Researcher: The target is the PLAT domain of rabbit polyunsaturated fatty acid lipoxygenase ALOX15: GVYRVCVSTGASIYAGSKNKVELWLVGQHGEVELGSCLRPTRNKEEEFKVNVSKYLGSLLFVRLRKKHFLKEDAWFCNWISVQALGAAEDKYWFPCYRWVVGDGVQSLPVGTGC

The starting nanobody, numbered sequentially along its chain, is: DVQLVESGGGLVQPGGSLRLSCAASGRTSSLIVMGWFRQAPGKEREFIGAIHLKTETDYYALSEYGRFTISRDNSKNTLYLQMNSLRPEDTAVYYCAARHDRLSFEDEDYDYWGQGTLVTVSS

Computed backbone of the complex, before any changes:
Amino acid sequence: GVYRVCVSTGASIYAGSKNKVELWLVGQHGEVELGSCLRPTRNKEEEFKVNVSKYLGSLLFVRLRKKHFLKEDAWFCNWISVQALGAAEDKYWFPCYRWVVGDGVQSLPVGTGC
Amino acid sequence: DVQLVESGGGLVQPGGSLRLSCAASGRTSSLIVMGWFRQAPGKEREFIGAIHLKTETDYYALSEYGRFTISRDNSKNTLYLQMNSLRPEDTAVYYCAARHDRLSFEDEDYDYWGQGTLVTVSS
Repeated sequence: GVYRVCVSTGASIYAGSKNKVELWLVGQHGEVELGSCLRPTRNKEEEFKVNVSKYLGSLLFVRLRKKHFLKEDAWFCNWISVQALGAAEDKYWFPCYRWVVGDGVQSLPVGTGC
Repeated sequence: DVQLVESGGGLVQPGGSLRLSCAASGRTSSLIVMGWFRQAPGKEREFIGAIHLKTETDYYALSEYGRFTISRDNSKNTLYLQMNSLRPEDTAVYYCAARHDRLSFEDEDYDYWGQGTLVTVSS
């Protein structure tokens, strides 16, 4: 299926990151690695389209990992949204609203009330 | 020991279509991602999109959504870029790139590059 992924970064002066952010989509029937998708820009909603041939079912969470090469650069992530494009047009909301620091993998469970 | 050769570039009128090809040869079995970039005169190289060769995942920059489509020939190591509704601002040298790691939008992450093919959109 085809998904529109949107990543929202906080508005404060240092909320963006020069570090690369990696994403995964995790559904009922499997997961897909999207790879390095962005260096998040302060106060922006950045969108990507991905076509995934594997059937994932309903999305359960998004995994993210911010990787630094030389210097840690924290990122304030508001949320990630994912919209399935097609007949159903399901939209999933993954709230974050915290500073993402370090280079560990974090999971954002699907939220309610998008 | 991977060689990439682009073809299919040329002169096209605004509103026209063009399909670019990128043939990969050599030790291609370890490649994970192939992608398309472009560079207009005086501008930085710009990511268009890429495909994960093992999971069949396509990734596109939003600005190219709907006009450009990336595909490949499953029986051959050939990547395609179908460009529709071309505009003068699409005039650029188009590059094919490949790498041994996951999807990336960054040109510096790609290990192999073609020589590029020129696309000119002009009336």

Modeller: Every structure and outcome here comes from computation, not from an assay.

Researcher: The first round makes F105L in the binder's CDR3. Is that bad news for binding?

Modeller: Probably, yes: predicted binding seems to suffer. Phe105 rests against the target's Ser36, Cys37 and Leu38, and with leucine no reliable pose emerges. That stretch may need a broad aromatic ring, so Phe105 stays.

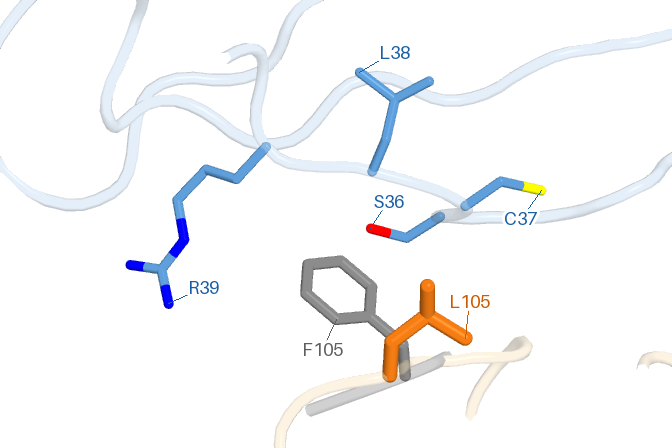
F105L beside target Ser36, Cys37, Leu38 and Arg39, with the old side chain gray, the new one orange and target residues blue. Each close-up shows one of several predicted models, with close polar atoms joined by dashes; the text counts only contacts that most of the models share.

Researcher: Tag E56G, in CDR2, as better, worse or a tie.

Modeller: Worse, in the prediction. Glu56 only grazes target Asn51 and Ser53, so its contacts hardly explain why the glycine variant cannot be placed with confidence. Glycine may make the loop too flexible.

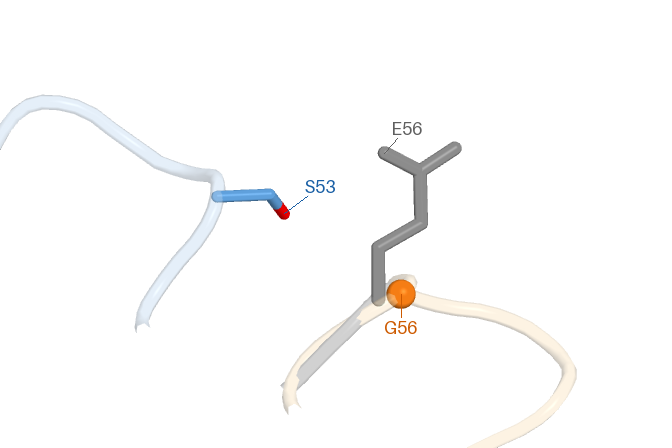
E56G near target Ser53.

Researcher: Is T57Q, next door, a gain-of-affinity mutation?

Modeller: No, it reduces predicted affinity. Thr57 lightly brushes target Val32, Leu34, Val50, Asn51 and Val52, while glutamine leaves the pose uncertain. A longer polar side chain may fit poorly against this mostly hydrophobic patch.

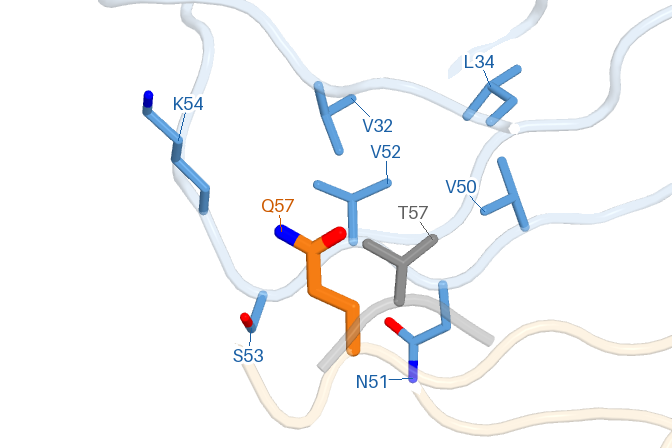
T57Q with target Val32, Leu34 and the stretch from Val50 to Lys54.

Researcher: Should I worry about E108W in CDR3?

Modeller: Yes, binding is predicted to worsen. Glu108 forms a salt bridge with target Arg39, and the tryptophan variant has no dependable pose. Either the lost charge or the added bulk could be responsible.

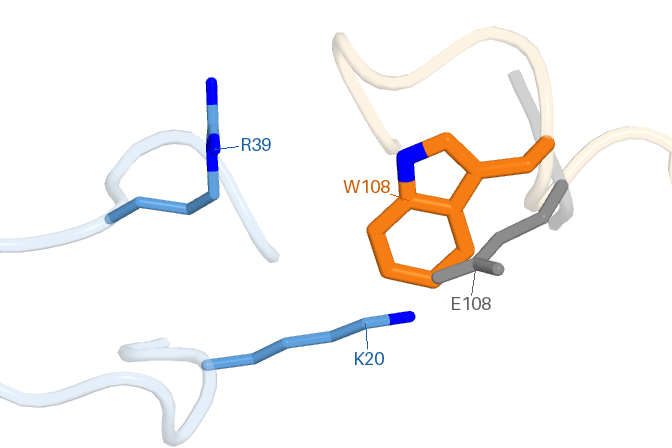
E108W with target Lys20 and Arg39.

Researcher: Say we put E56G and L103P into the binder together. Gain, loss or no real change?

Modeller: Probably a loss of predicted binding, so the parent sequence is still the starting one. Leu103, in CDR3, touches target Leu34 and shares a backbone hydrogen bond with target Ser36. The double mutant gives no trustworthy pose, and since E56G is unfavorable alone, this round says little about proline.

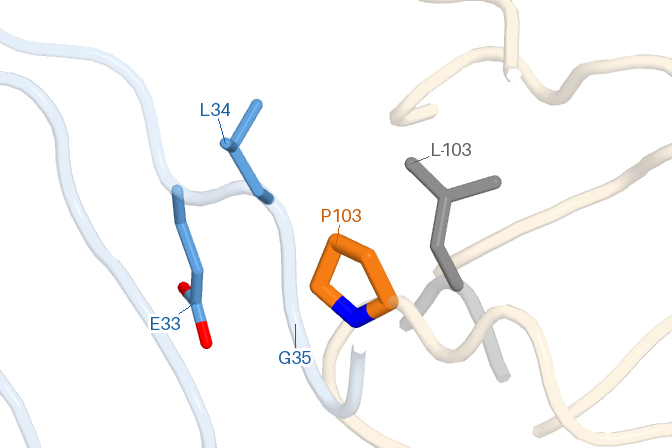
L103P beside target Glu33, Leu34 and Gly35.

Researcher: Classify D58E, in CDR2, as affinity-enhancing, affinity-reducing or neutral.

Modeller: Affinity-enhancing, as modelled. Asp58 already lies against target Asn51, and their backbones are hydrogen bonded. Glu58 keeps all that and adds a hydrogen bond to Asn51, plausibly because its extra methylene brings the carboxylate within reach. The binder's Tyr59 also gains contact with target Val50. D58E joins the parent sequence.

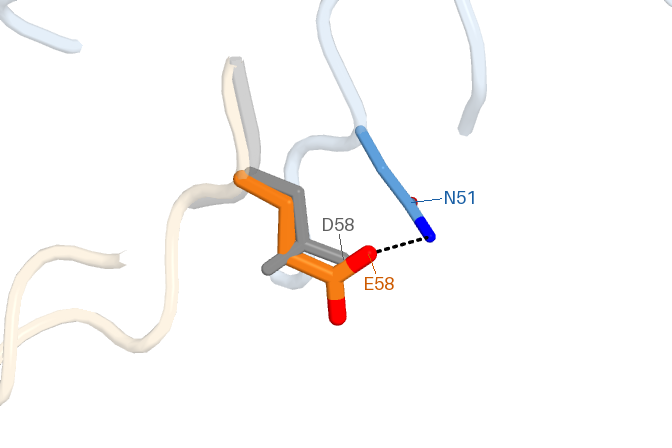
D58E beside target Asn51.

Researcher: Are T55Y and Y59I, together in CDR2, bad news for binding?

Modeller: No, it's neutral news: predicted binding is about the same. Binder position 55 keeps its backbone hydrogen bond to target Ser53. Tyr59 hydrogen bonds to the backbone of target Cys37 and contacts Cys37, Phe48 and Val50, whereas isoleucine sits on target Leu34 and Val50.

Elsewhere, binder Thr57 meets target Val32 and the backbone of binder Ser63 bonds to target Lys49. However, binder Phe105 loses its packing against target Ser36 and Leu38, and binder Glu64 nears the like-charged target Glu47. These changes may cancel out, and neither mutation is kept.

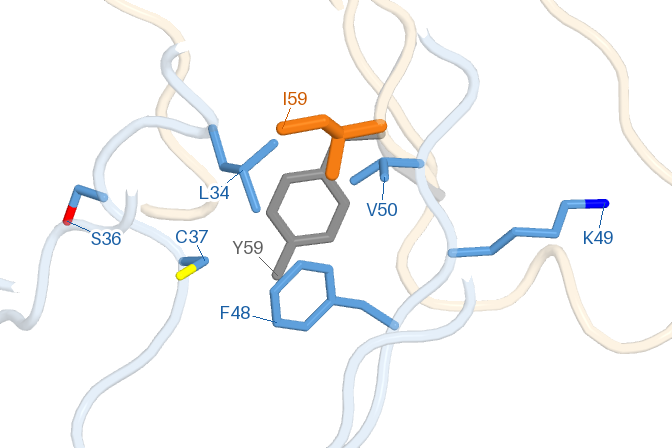
Y59I with target Leu34, Cys37, Phe48 and Val50.

Researcher: Now L103P alone on the parent sequence: better, worse or tie?

Modeller: Better, by prediction, and it is carried forward. The backbone hydrogen bond with target Ser36 survives, presumably through the carbonyl, since proline has no amide hydrogen. Binder Phe105 gains its own backbone bond with Ser36 while leaving target Leu38, and binder Glu108 adds a salt bridge to target Lys20.

Proline may hold CDR3 in a shape that suits this strand. The earlier pairing may have suffered from E56G, though it also lacked D58E.

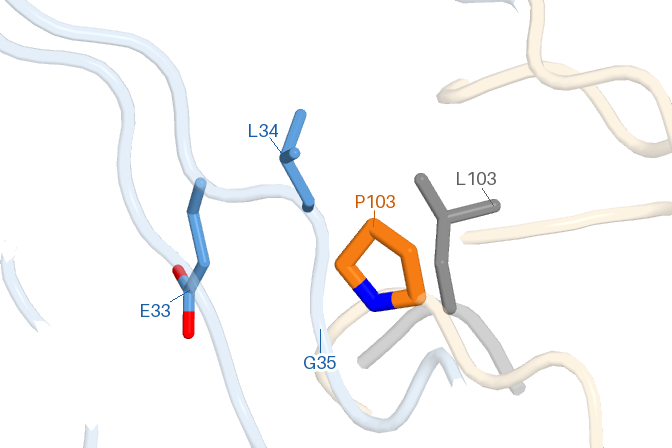
L103P with target Glu33, Leu34 and Gly35.

Researcher: Is E106Y with D107E, both in CDR3, a gain-of-affinity pair?

Modeller: Yes, computed affinity improves, and both enter the parent sequence. Glu106 touches target Lys20 and forms a salt bridge with Arg39. Tyrosine gives up that bridge but spreads across target Lys20, Ser36, Cys37, Leu38 and Arg39, hydrogen bonding to the backbones of Leu38 and Arg39. Binder Thr57 also gains contact with target Val32.

Binder residue 107 makes no lasting contact in either form. Tyrosine therefore looks the likelier contributor, but no variant separates the two mutations.

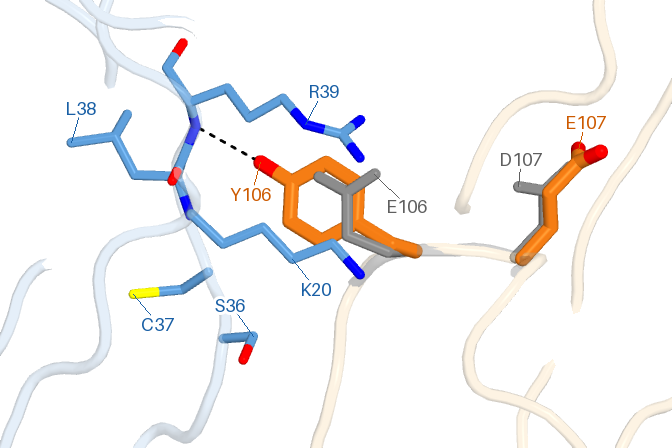
E106Y and D107E with target Lys20 and the stretch from Ser36 to Arg39.

Researcher: Should I worry about combining T57Y and E108D in the binder?

Modeller: Yes, binding is predicted to worsen sharply. Thr57 sits against target Val32 and Val52. Tyrosine extends to Ser53 and Lys54 too, and binder Thr55 loses its backbone bond to Ser53. The shorter Asp108 holds the salt bridge to target Lys20 but drops the one to Arg39.

New framework contacts, Tyr60 with target Lys49 and Tyr65 with target Leu85, do not make up the difference. Crowding at 57 and lost reach at 108 could both matter.

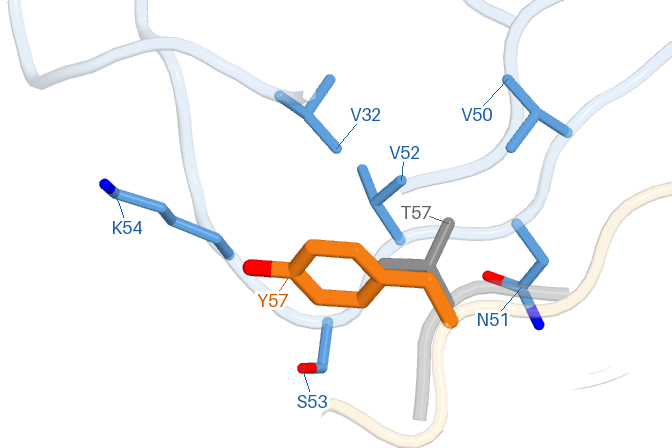
T57Y with target Val32, Val52, Ser53 and Lys54.

Researcher: Say we build Y59N and D109N into the binder. Gain, loss or no real change?

Modeller: A large predicted loss. In the current parent sequence, Tyr59 lies on target Leu34 and Val50 and hydrogen bonds to the backbone of Glu33, while Asp109 in CDR3 forms a salt bridge with target Lys20. The variant has no credible pose. It sheds both hydrophobic surface and a negative charge, and their effects cannot be separated.

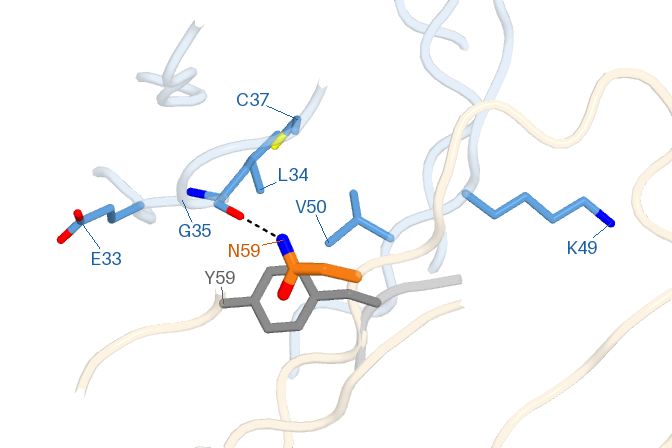
Y59N with target Glu33, Leu34 and Val50.

Researcher: How would you classify H52N in CDR2: enhancing, reducing or neutral?

Modeller: Neutral for predicted affinity. Neither histidine nor asparagine engages the target consistently, which probably explains the tolerance. Binder Glu108 picks up some packing against target Lys20, but the parent sequence keeps His52.

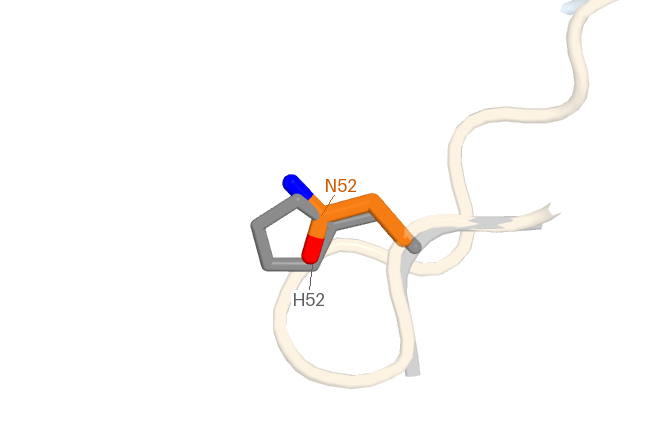
H52N, with no target residue close enough to be drawn.

Researcher: Is H100R with P103V, in CDR3, bad news?

Modeller: No, modelled binding stays about level, and neither is adopted. Binder residue 100 has no stable contact before or after. Valine keeps the backbone bond with target Ser36 but lacks proline's packing against Glu33 and Gly35.

The binder's Tyr60 and Tyr65 gain contacts with target Lys49 and Arg4, respectively, while its Thr57 leaves target Val32. Binder Arg102 loses its packing against target Glu33 but also escapes the like charge of Lys67. The exchanges may roughly balance.

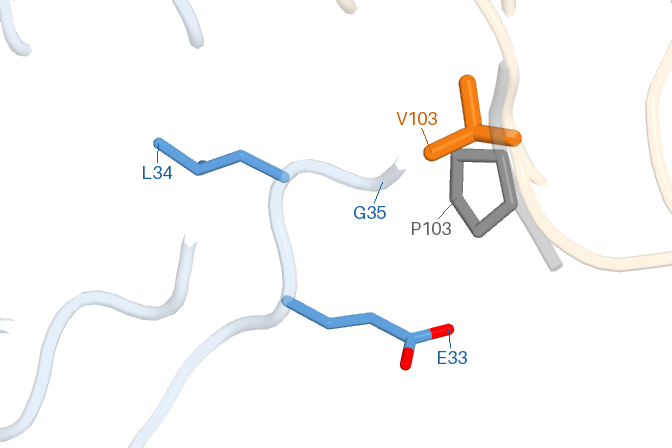
P103V beside target Glu33, Leu34 and Gly35.

Researcher: Tag the binder's F105E: better, worse or tie?

Modeller: Worse, by a wide predicted margin. Phe105 now nestles against target Cys37 and Phe48, with its backbone bonded to Ser36, and glutamate yields no convincing pose. Burying a charge there is probably costly. Since leucine also seemed unfavorable, the ring itself may matter.

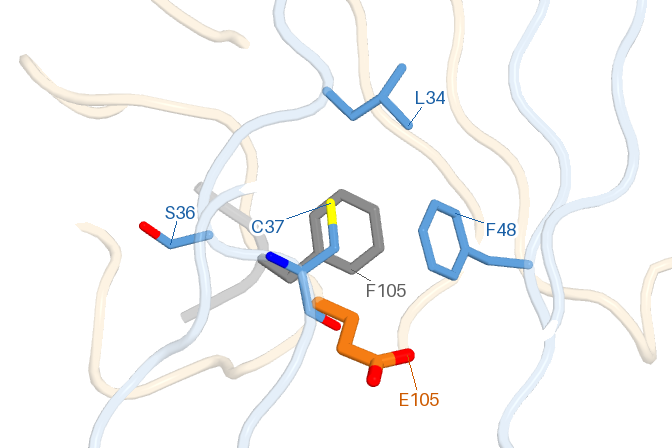
F105E with target Leu34, Ser36, Cys37 and Phe48.

Researcher: Is E58S in the binder a gain-of-affinity mutation?

Modeller: No, it lowers expected affinity. Serine retains the backbone pairing with target Asn51 but loses glutamate's additional hydrogen bond and packing, and binder Tyr65 parts from target Lys49. Like aspartate, serine may be too short.

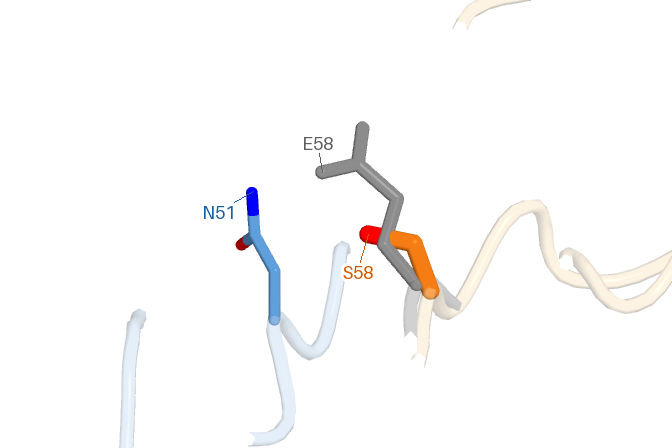
E58S beside target Asn51.

Researcher: Should E58I with D109E in the binder worry me?

Modeller: Yes, predicted binding falls steeply. Isoleucine also keeps only the backbone pairing with target Asn51, and binder Tyr65 again leaves target Lys49. Glu109 preserves the salt bridge to target Lys20, leans against it and adds a bridge to Lys67. Binder Pro103 and Glu108 gain packing against target Leu34 and Lys20, respectively.

With those gains, the contacts don't readily explain so large a drop. Losing Glu58 plausibly contributes, given E58S, but D109E cannot be cleared.

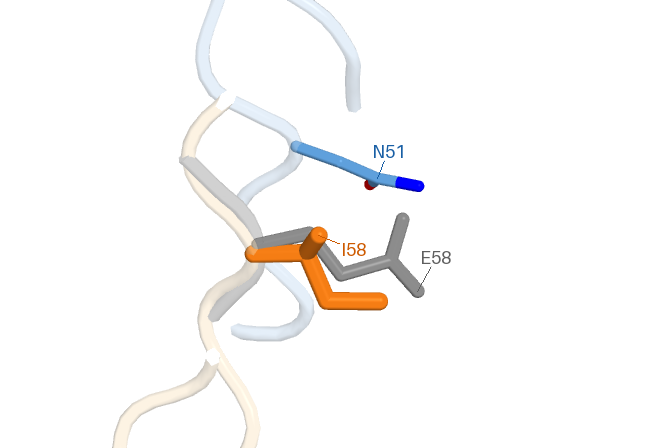
E58I beside target Asn51.

Researcher: Which design comes out best overall?

Modeller: The one carrying D58E, L103P, E106Y and D107E, which has a confidently modelled interface and is predicted to bind far better than the start: DVQLVESGGGLVQPGGSLRLSCAASGRTSSLIVMGWFRQAPGKEREFIGAIHLKTETEYYALSEYGRFTISRDNSKNTLYLQMNSLRPEDTAVYYCAARHDRPSFYEEDYDYWGQGTLVTVSS

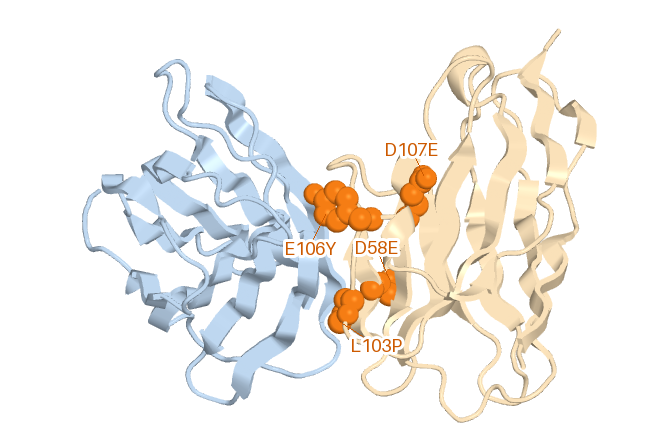
The whole final complex, with the target pale blue, the binder pale orange and the side chains that differ from the start as orange spheres.

Researcher: What does this target want from a binder?

Modeller: The predictions favor backbone pairing with its strands: binder residues 58 and 60 with target Asn51 and Lys49, and 103 and 105 with target Ser36. On that base, they favor glutamate at 58 to reach Asn51, proline at 103, phenylalanine at 105 against target Cys37 and Phe48, and tyrosine at 106, seen only alongside Glu107. Binder position 59 appears to suit a side chain with hydrophobic surface for target Leu34 and Val50.

The favored design also matches charges, with binder Glu108 and Asp109 facing target Lys20, Glu108 reaching target Arg39, and binder Arg102 facing target Glu22 and Glu33. The predictions argue against glycine at 56, side chains larger than threonine at 57, short ones at 58, giving up the ring at 105, and removing or shortening the acid at 108, though some of that evidence comes from paired mutations.